A minibinder against a DUF4339 domain-containing protein from Vallitalea

Target sequence: MNDIGWYLHNTVKQMGPFHIEDIIALINNKQIEINGTYVWKDGYEDWILLKDDKTFVDPIKNNYNEILDINSASYDELINVLKLDSESITNLITERIRNRFTDVYELTERIGLKPHQLNNIRKLDNITFGD

Starting binder sequence: GPFKIPLLPPPGYKRAGKKPKIFYLSKIIAVVSAEMIDRKGELVYVTAIAELDKNGNIELTIFPFKSKKDADRLERKLKRLQ

Computed backbone of the complex, before any changes:
């Protein structure tokens, strides 16, 4: 079995193929935007967030702390962590009541964030989109 | 020979059924064109630039267009760099 079939994607660039060890090294060195990077390999139905992949959960957990769940966090937690204005946070909360968010790109699209806001949030290492 | 280029649908996108077309500009650069379905279920035309870097890694830069005309324009521009 060849273990050089891993790919990373941030919606602008597809990177790979990687050995699994290459990706683990990127995680260990904190060289990945953890909230905006997807992973895939042959056999997967679709891309999944790197931090949600069981293969990489432990390396990510060891290097990234205190995960705020966007789908359940309080107004105060969201405004302090996301650095968005109150109108945007209110919109976030109303939208997540209708349907949960699955990733930062869906969040940006549904609540109308600007590209620089997406970039800032994507660089955070302390948020997640839980069940 | 030409390096292998697996253009995958971006997250949330799907293939539209046709195989991607690959045009090699050099031993290290190629243009890939594909039709895909975006997250909204709409047909999009993807042009990608594949680059084999000096470390042997492949990077694909993805340009999705809603207009075939815009995708064709980028593709033609890139092919002229040959």
């Amino acid at each position: 079995m060849n273990d050089i079939g891993w790919y990373l994607h941030n919606t602008v660039k597809q990177m790979g193929p990687f050995h699994i060890e290459d990706i683990i090294a990127l995680i260990n060195n904190k060289q990945i935007e953890i909230n905006g990077t997807y992973v895939w390999k042959d056999g997967y139905e679709d891309w999944i967030l790197l931090k949600d992949d069981k293969t990489f959960v432990d390396p990510i957990k060891n290097n990234y702390n205190e995960i705020l769940d966007i789908n359940s966090a309080s107004y105060d937690e969201l405004i302090n962590v996301l650095k968005l204005d109150s109108e945007s946070i209110t919109n976030l909360i109303t939208e997540r009541i209708r349907n949960r968010f699955t990733d930062v790109y869906e969040l940006t699209e549904r609540i109308g964030l600007k590209p620089h806001q997406l970039n800032n949030i994507r660089k955070l290492d302390n948020i997640t989109f839980g069940d | 020979g030409p390096f292998k280029i697996p253009l995958l649908p971006p997250p949330g996108y799907k293939r539209a059924g046709k195989k991607p077309k690959i045009f090699y500009l050099s031993k290290i650069i190629a243009v890939v064109s594909a039709e895909m379905i975006d997250r909204k279920g709409e047909l999009v035309y993807v042009t990608a630039i594949a680059e084999l870097d000096k470390n042997g890694n492949i990077e694909l830069t993805i340009f999705p267009f809603k207009s075939k005309k815009d995708a064709d324009r980028l593709e033609r521009k890139l092919k002229r760099l040959q």

The site has two main parts. Binder I58, L60 and I62, on strand 4, pair backbone to backbone with target G16, Q14 and V12, while binder E59 forms a salt bridge with target K13. A binder loop, P6 to P11, lies across the rings of target Y7, H9, Y38, W40 and W47. All structures and binding outcomes here are computed, not measured.

1. The first variant substitutes L to G at binder position 7, G to I at 12 and I to L at 62. Predicted affinity falls sharply. In the starting design, L7 and G12 only graze target Q14 and D46, while I62 pairs with target V12. The variant cannot be placed reliably, so contacts do not reveal the cause.

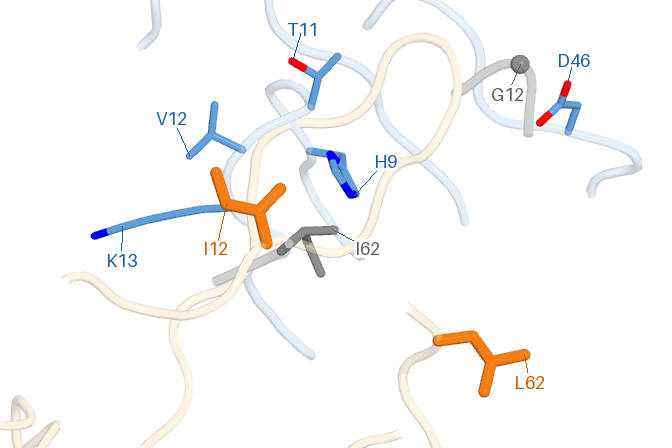
G to I at 12 and I to L at 62, overlaid on the earlier pose, with old side chains gray, new ones orange and target H9, V12 and D46 blue. Dashes in these pictures mark polar contacts in a single prediction; only those that persist from model to model count as bonds in the text.

2. L to Y at position 7, I to L at 58 and E to Q at 59 are expected to hurt greatly. No dependable complex emerges. Neutral glutamine cannot keep the salt bridge to target K13, which may contribute.

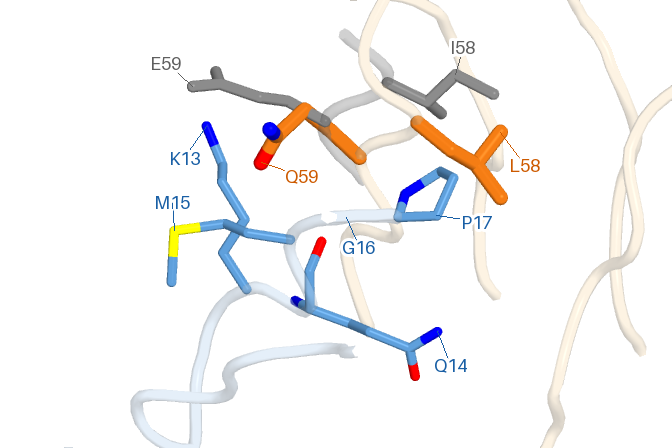
I to L at 58 and E to Q at 59, beside target K13 to P17.

3. With L to I at position 8, I to D at 28 and L to S at 60, predicted affinity is far lower. I28 has no lasting target contact, but L8 nestles among target Y7, Q14, W40 and W47, and L60 also rests against Q14. Replacing both leucines may spoil that fit, though the new arrangement is uncertain.

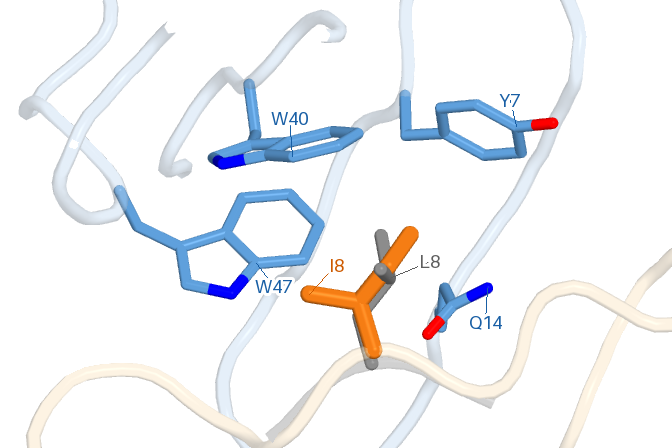
L to I at 8, with target Y7, Q14, W40 and W47.

4. L to M at position 60, alone, is predicted to weaken binding. Leucine meets target Q14 through both backbone and side chain, whereas the variant has no well-defined placement. Methionine is also hydrophobic, so leucine's branched, less flexible shape probably matters.

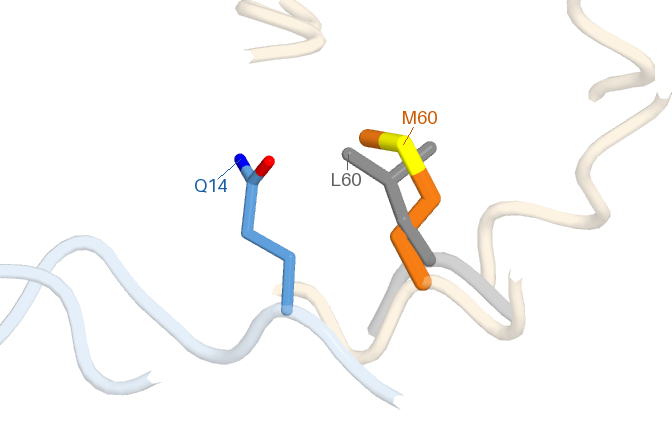
L to M at 60, beside target Q14.

5. Combining P to F at position 9, P to T at 10 and L to H at 60 is expected to give a much weaker binder. The P9 backbone hydrogen-bonds to target W47, P10 touches target H9, and L60 covers target Q14. The variant's contacts are unresolved, but a looser loop and a polar ring at 60 could each be costly.

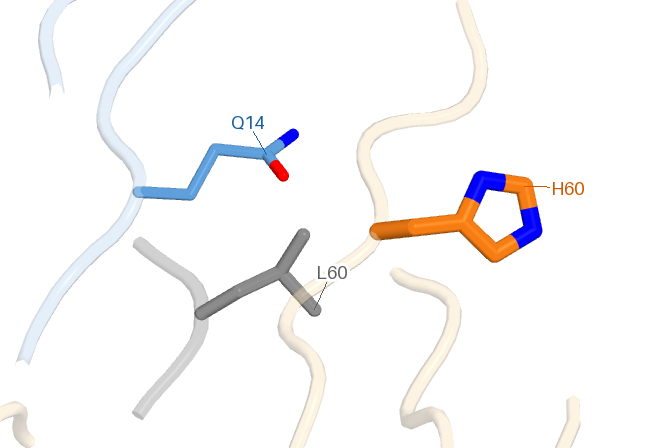
L to H at 60, overlaid on the earlier pose beside target Q14.

6. On substituting P to R at position 11, predicted affinity falls steeply. Proline sits against target H9, Y38 and W47, and with arginine no convincing complex forms. Aromatic faces commonly accept proline's compact ring, and a long, charged chain is probably a poor replacement here.

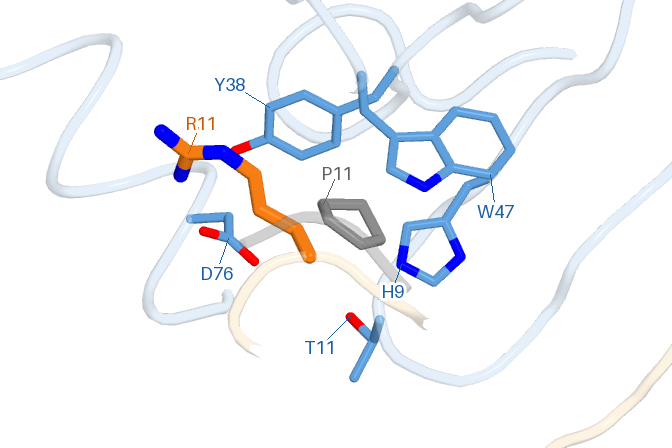
P to R at 11, with target H9, Y38 and W47.

7. N to R at position 57 is predicted to strengthen binding. Asparagine makes no persistent contact from this spot on strand 4. Arginine reaches target G16 and F18 and forms a salt bridge with D22 on a target helix, so both length and charge appear useful. This variant replaces the start as the working design.

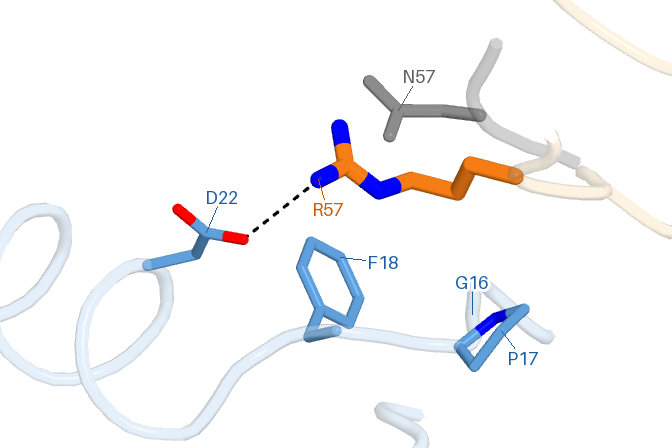
N to R at 57, with target G16, F18 and D22.

8. R to Y at position 57 is expected to hurt. Tyrosine lies against target F18 and D22, but loses target G16 and exchanges the salt bridge for a hydrogen bond. The acidic D22 seems to prefer a positive partner, and arginine stays.

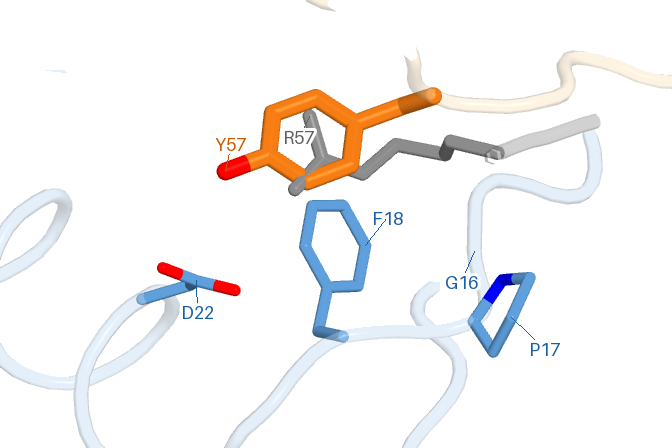
R to Y at 57, with target G16, F18 and D22.

9. For L to V at position 8, P to M at 9 and E to K at 59, predicted affinity is much lower. The binding mode is uncertain. Two loop residues that engage target W47 change, and lysine plausibly repels target K13 where glutamate attracts it.

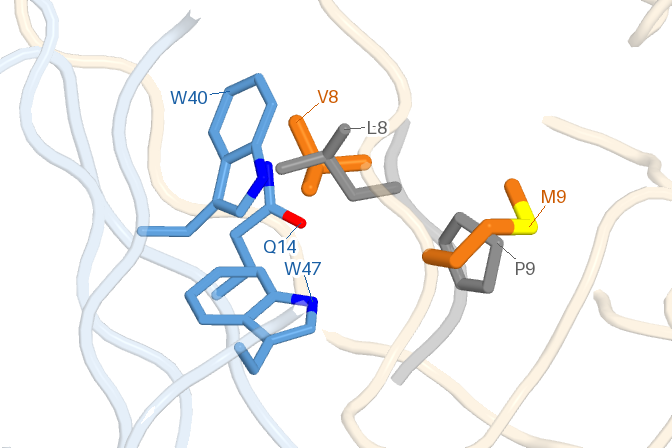
L to V at 8 and P to M at 9, near target Q14, W40 and W47.

10. L to E at position 8, P to D at 10 and R to I at 57 are predicted to weaken binding severely. No trustworthy placement is found. Likely costs include putting charge against target W40 and W47 and giving up the salt bridge to target D22.

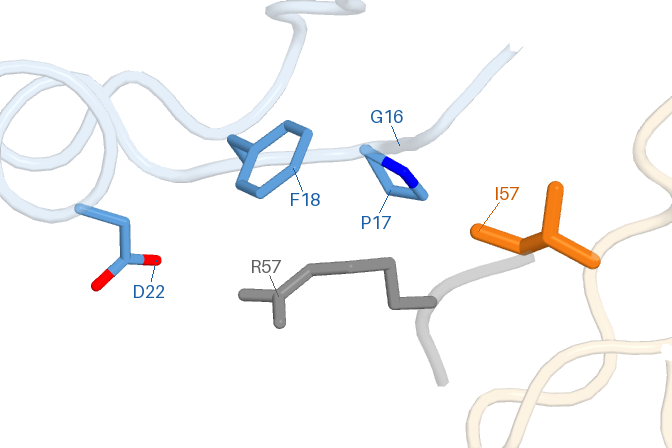
R to I at 57, overlaid on the earlier pose near target F18 and D22.

11. Y to R at position 24 leaves predicted affinity essentially unchanged. Neither residue steadily contacts the target from strand 1, and the working design keeps tyrosine.

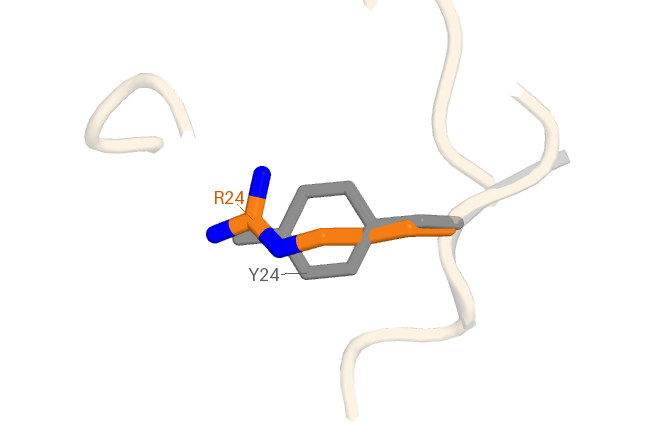
Y to R at 24, with no target residue close enough to draw.

12. With L to V at position 8 alone, the variant is expected to be a weaker binder. Valine still touches target W40 and W47 and keeps the backbone hydrogen bond to target Q14, but no longer rests against that residue, presumably being too short. Binder P6 also loses its hydrogen bond to Q14, and a new contact between binder E59 and target M15 does not compensate.

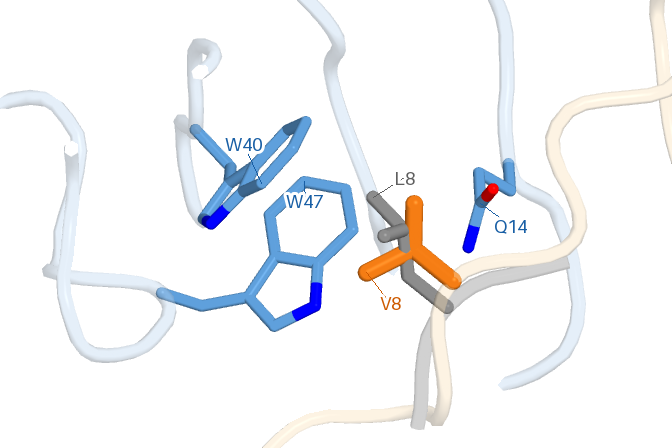
L to V at 8, with target Q14, W40 and W47.

13. I to T at position 58 lowers predicted affinity. Backbone pairing with target G16 survives, and binder P11 gains contact with target T11. However, binder R57 leaves G16 and binder R39 loses a salt bridge to target D103, suggesting that the smaller, polar residue acts indirectly by shifting the binder.

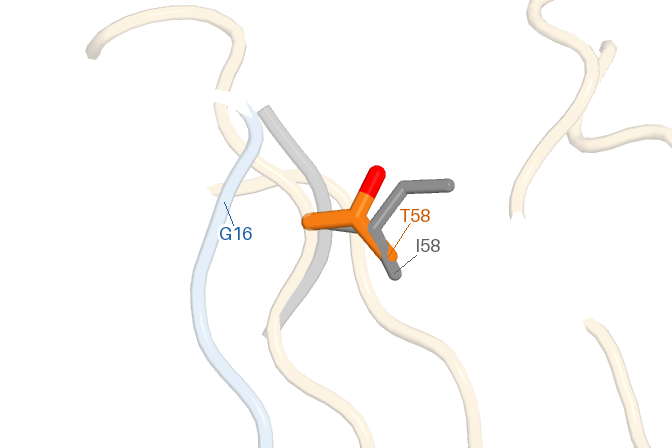
I to T at 58, beside target G16.

14. P to I at position 11, I to H at 58 and E to G at 59 are expected to hurt badly. The variant has no clear bound position. It lacks both the proline that fits the target's aromatic rings and the charge that pairs with target K13, and glycine may also loosen strand 4.

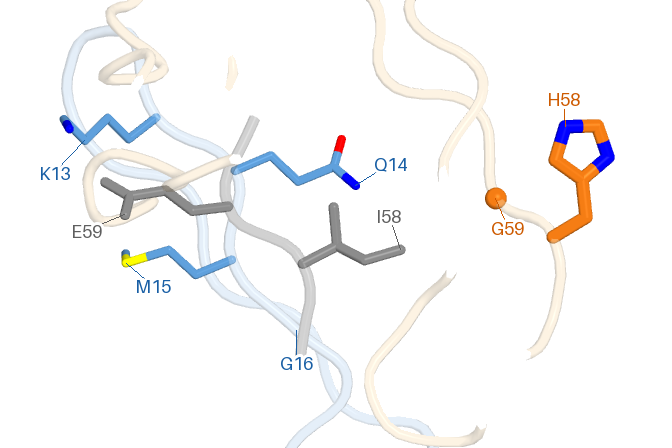
I to H at 58 and E to G at 59, overlaid on the earlier pose along target K13 to G16.

15. With I to F at position 62, predicted affinity falls sharply. Pairing with target V12 persists, the new ring touches target H9, and the binder loop gains contacts with target T11 and W40. Yet binder L8 loses both its hydrogen bond and its packing with target Q14. The bulkier residue may displace the loop, at a cost the added contacts cannot repay.

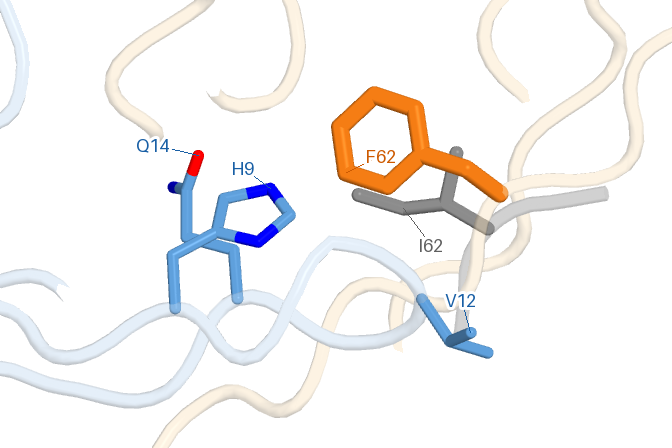
I to F at 62, with target H9, V12 and Q14.

16. The variant with L to Y at position 8, E to R at 59 and L to R at 60 is expected to be a far weaker binder. Its contacts cannot be assigned with confidence. Both leucines around target Q14 are gone, and positive charge near target K13 may add repulsion.

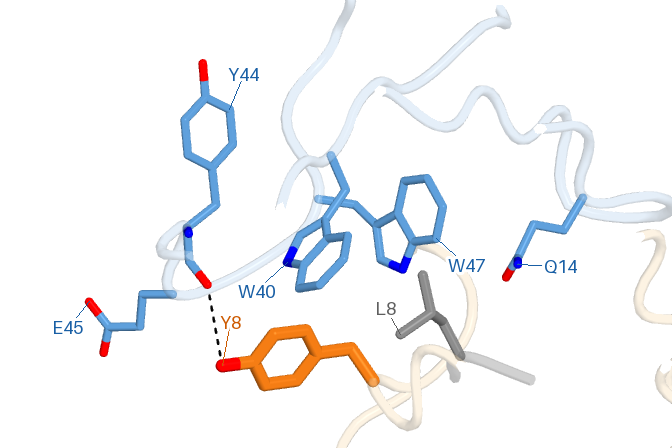
L to Y at 8, with target Q14, W40 and W47.

17. L to Q at position 60 is predicted to weaken binding greatly. Leucine's snug contact with target Q14 gives way to an ill-defined complex. Glutamine is similar in size to methionine but fares worse, suggesting that hydrophobicity matters here as well as shape.

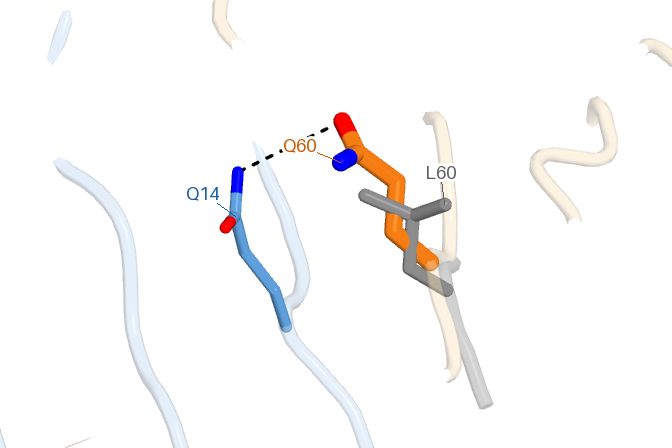
L to Q at 60, beside target Q14.

18. With P to L at position 6, predicted affinity rises. Leucine keeps the contact with target Y7 and the backbone hydrogen bond to target Q14, and also reaches target W40. Fuller coverage of the aromatic surface may explain the gain, although binder R57 loses contact with target G16. This becomes the working design.

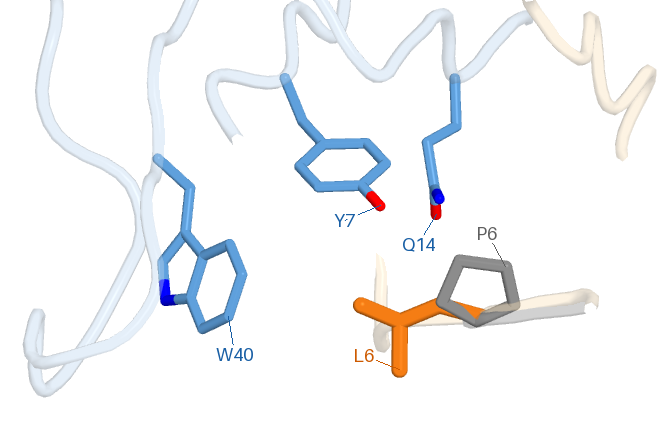
P to L at 6, with target Y7, Q14 and W40.

19. P to F at position 10, Y to W at 13 and L to K at 74 are expected to help. F10 keeps proline's contact with target H9 and adds target T11, while loop position 13 and helix position 74 still make no steady contact. The binder's G12 backbone now hydrogen-bonds to target D46, and binder T61 meets target K13. No single substitution can take the credit, and all three are kept.

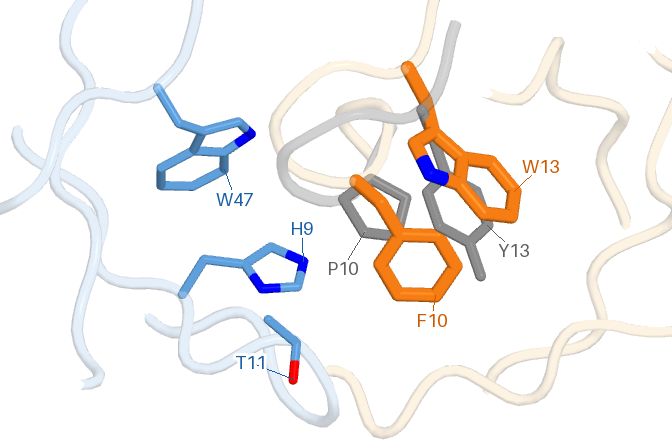
P to F at 10 and Y to W at 13, with target H9, T11 and W47.

The best design carries L6, F10, W13, R57 and K74, and its predicted affinity is far higher than that of the start. Its interface is modelled confidently, although the contact between binder L6 and target W40 does not persist in it.

Final binder sequence: GPFKILLLPFPGWKRAGKKPKIFYLSKIIAVVSAEMIDRKGELVYVTAIAELDKNGRIELTIFPFKSKKDADRKERKLKRLQ

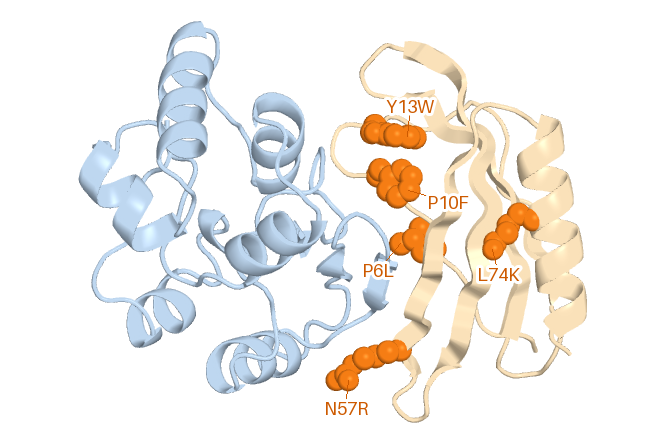
The final complex, with the target pale blue, the binder pale orange and side chains that differ from the start as orange spheres.

The predictions favor a binder that pairs a strand with target V12 to G16 and lays a hydrophobic loop over the neighboring aromatic rings. On the binder strand, they favor isoleucine at 58 and 62, leucine at 60 against target Q14, and complementary charges: arginine at 57 for target D22 and glutamate at 59 for target K13, though 59 is never varied alone. In the loop, they favor leucine at 6 against target Y7, leucine at 8 spanning target Q14, W40 and W47, and proline at 11 against target H9, Y38 and W47. Phenylalanine at 10 is accommodated as part of a combined change.

The changes to avoid are a shorter side chain at 8, a long charged one at 11, loss of the positive charge at 57, a small polar residue at 58, a polar or more flexible one at 60 and an aromatic ring at 62. Extra contacts are not expected to help when they cost the binder its hold on target Q14.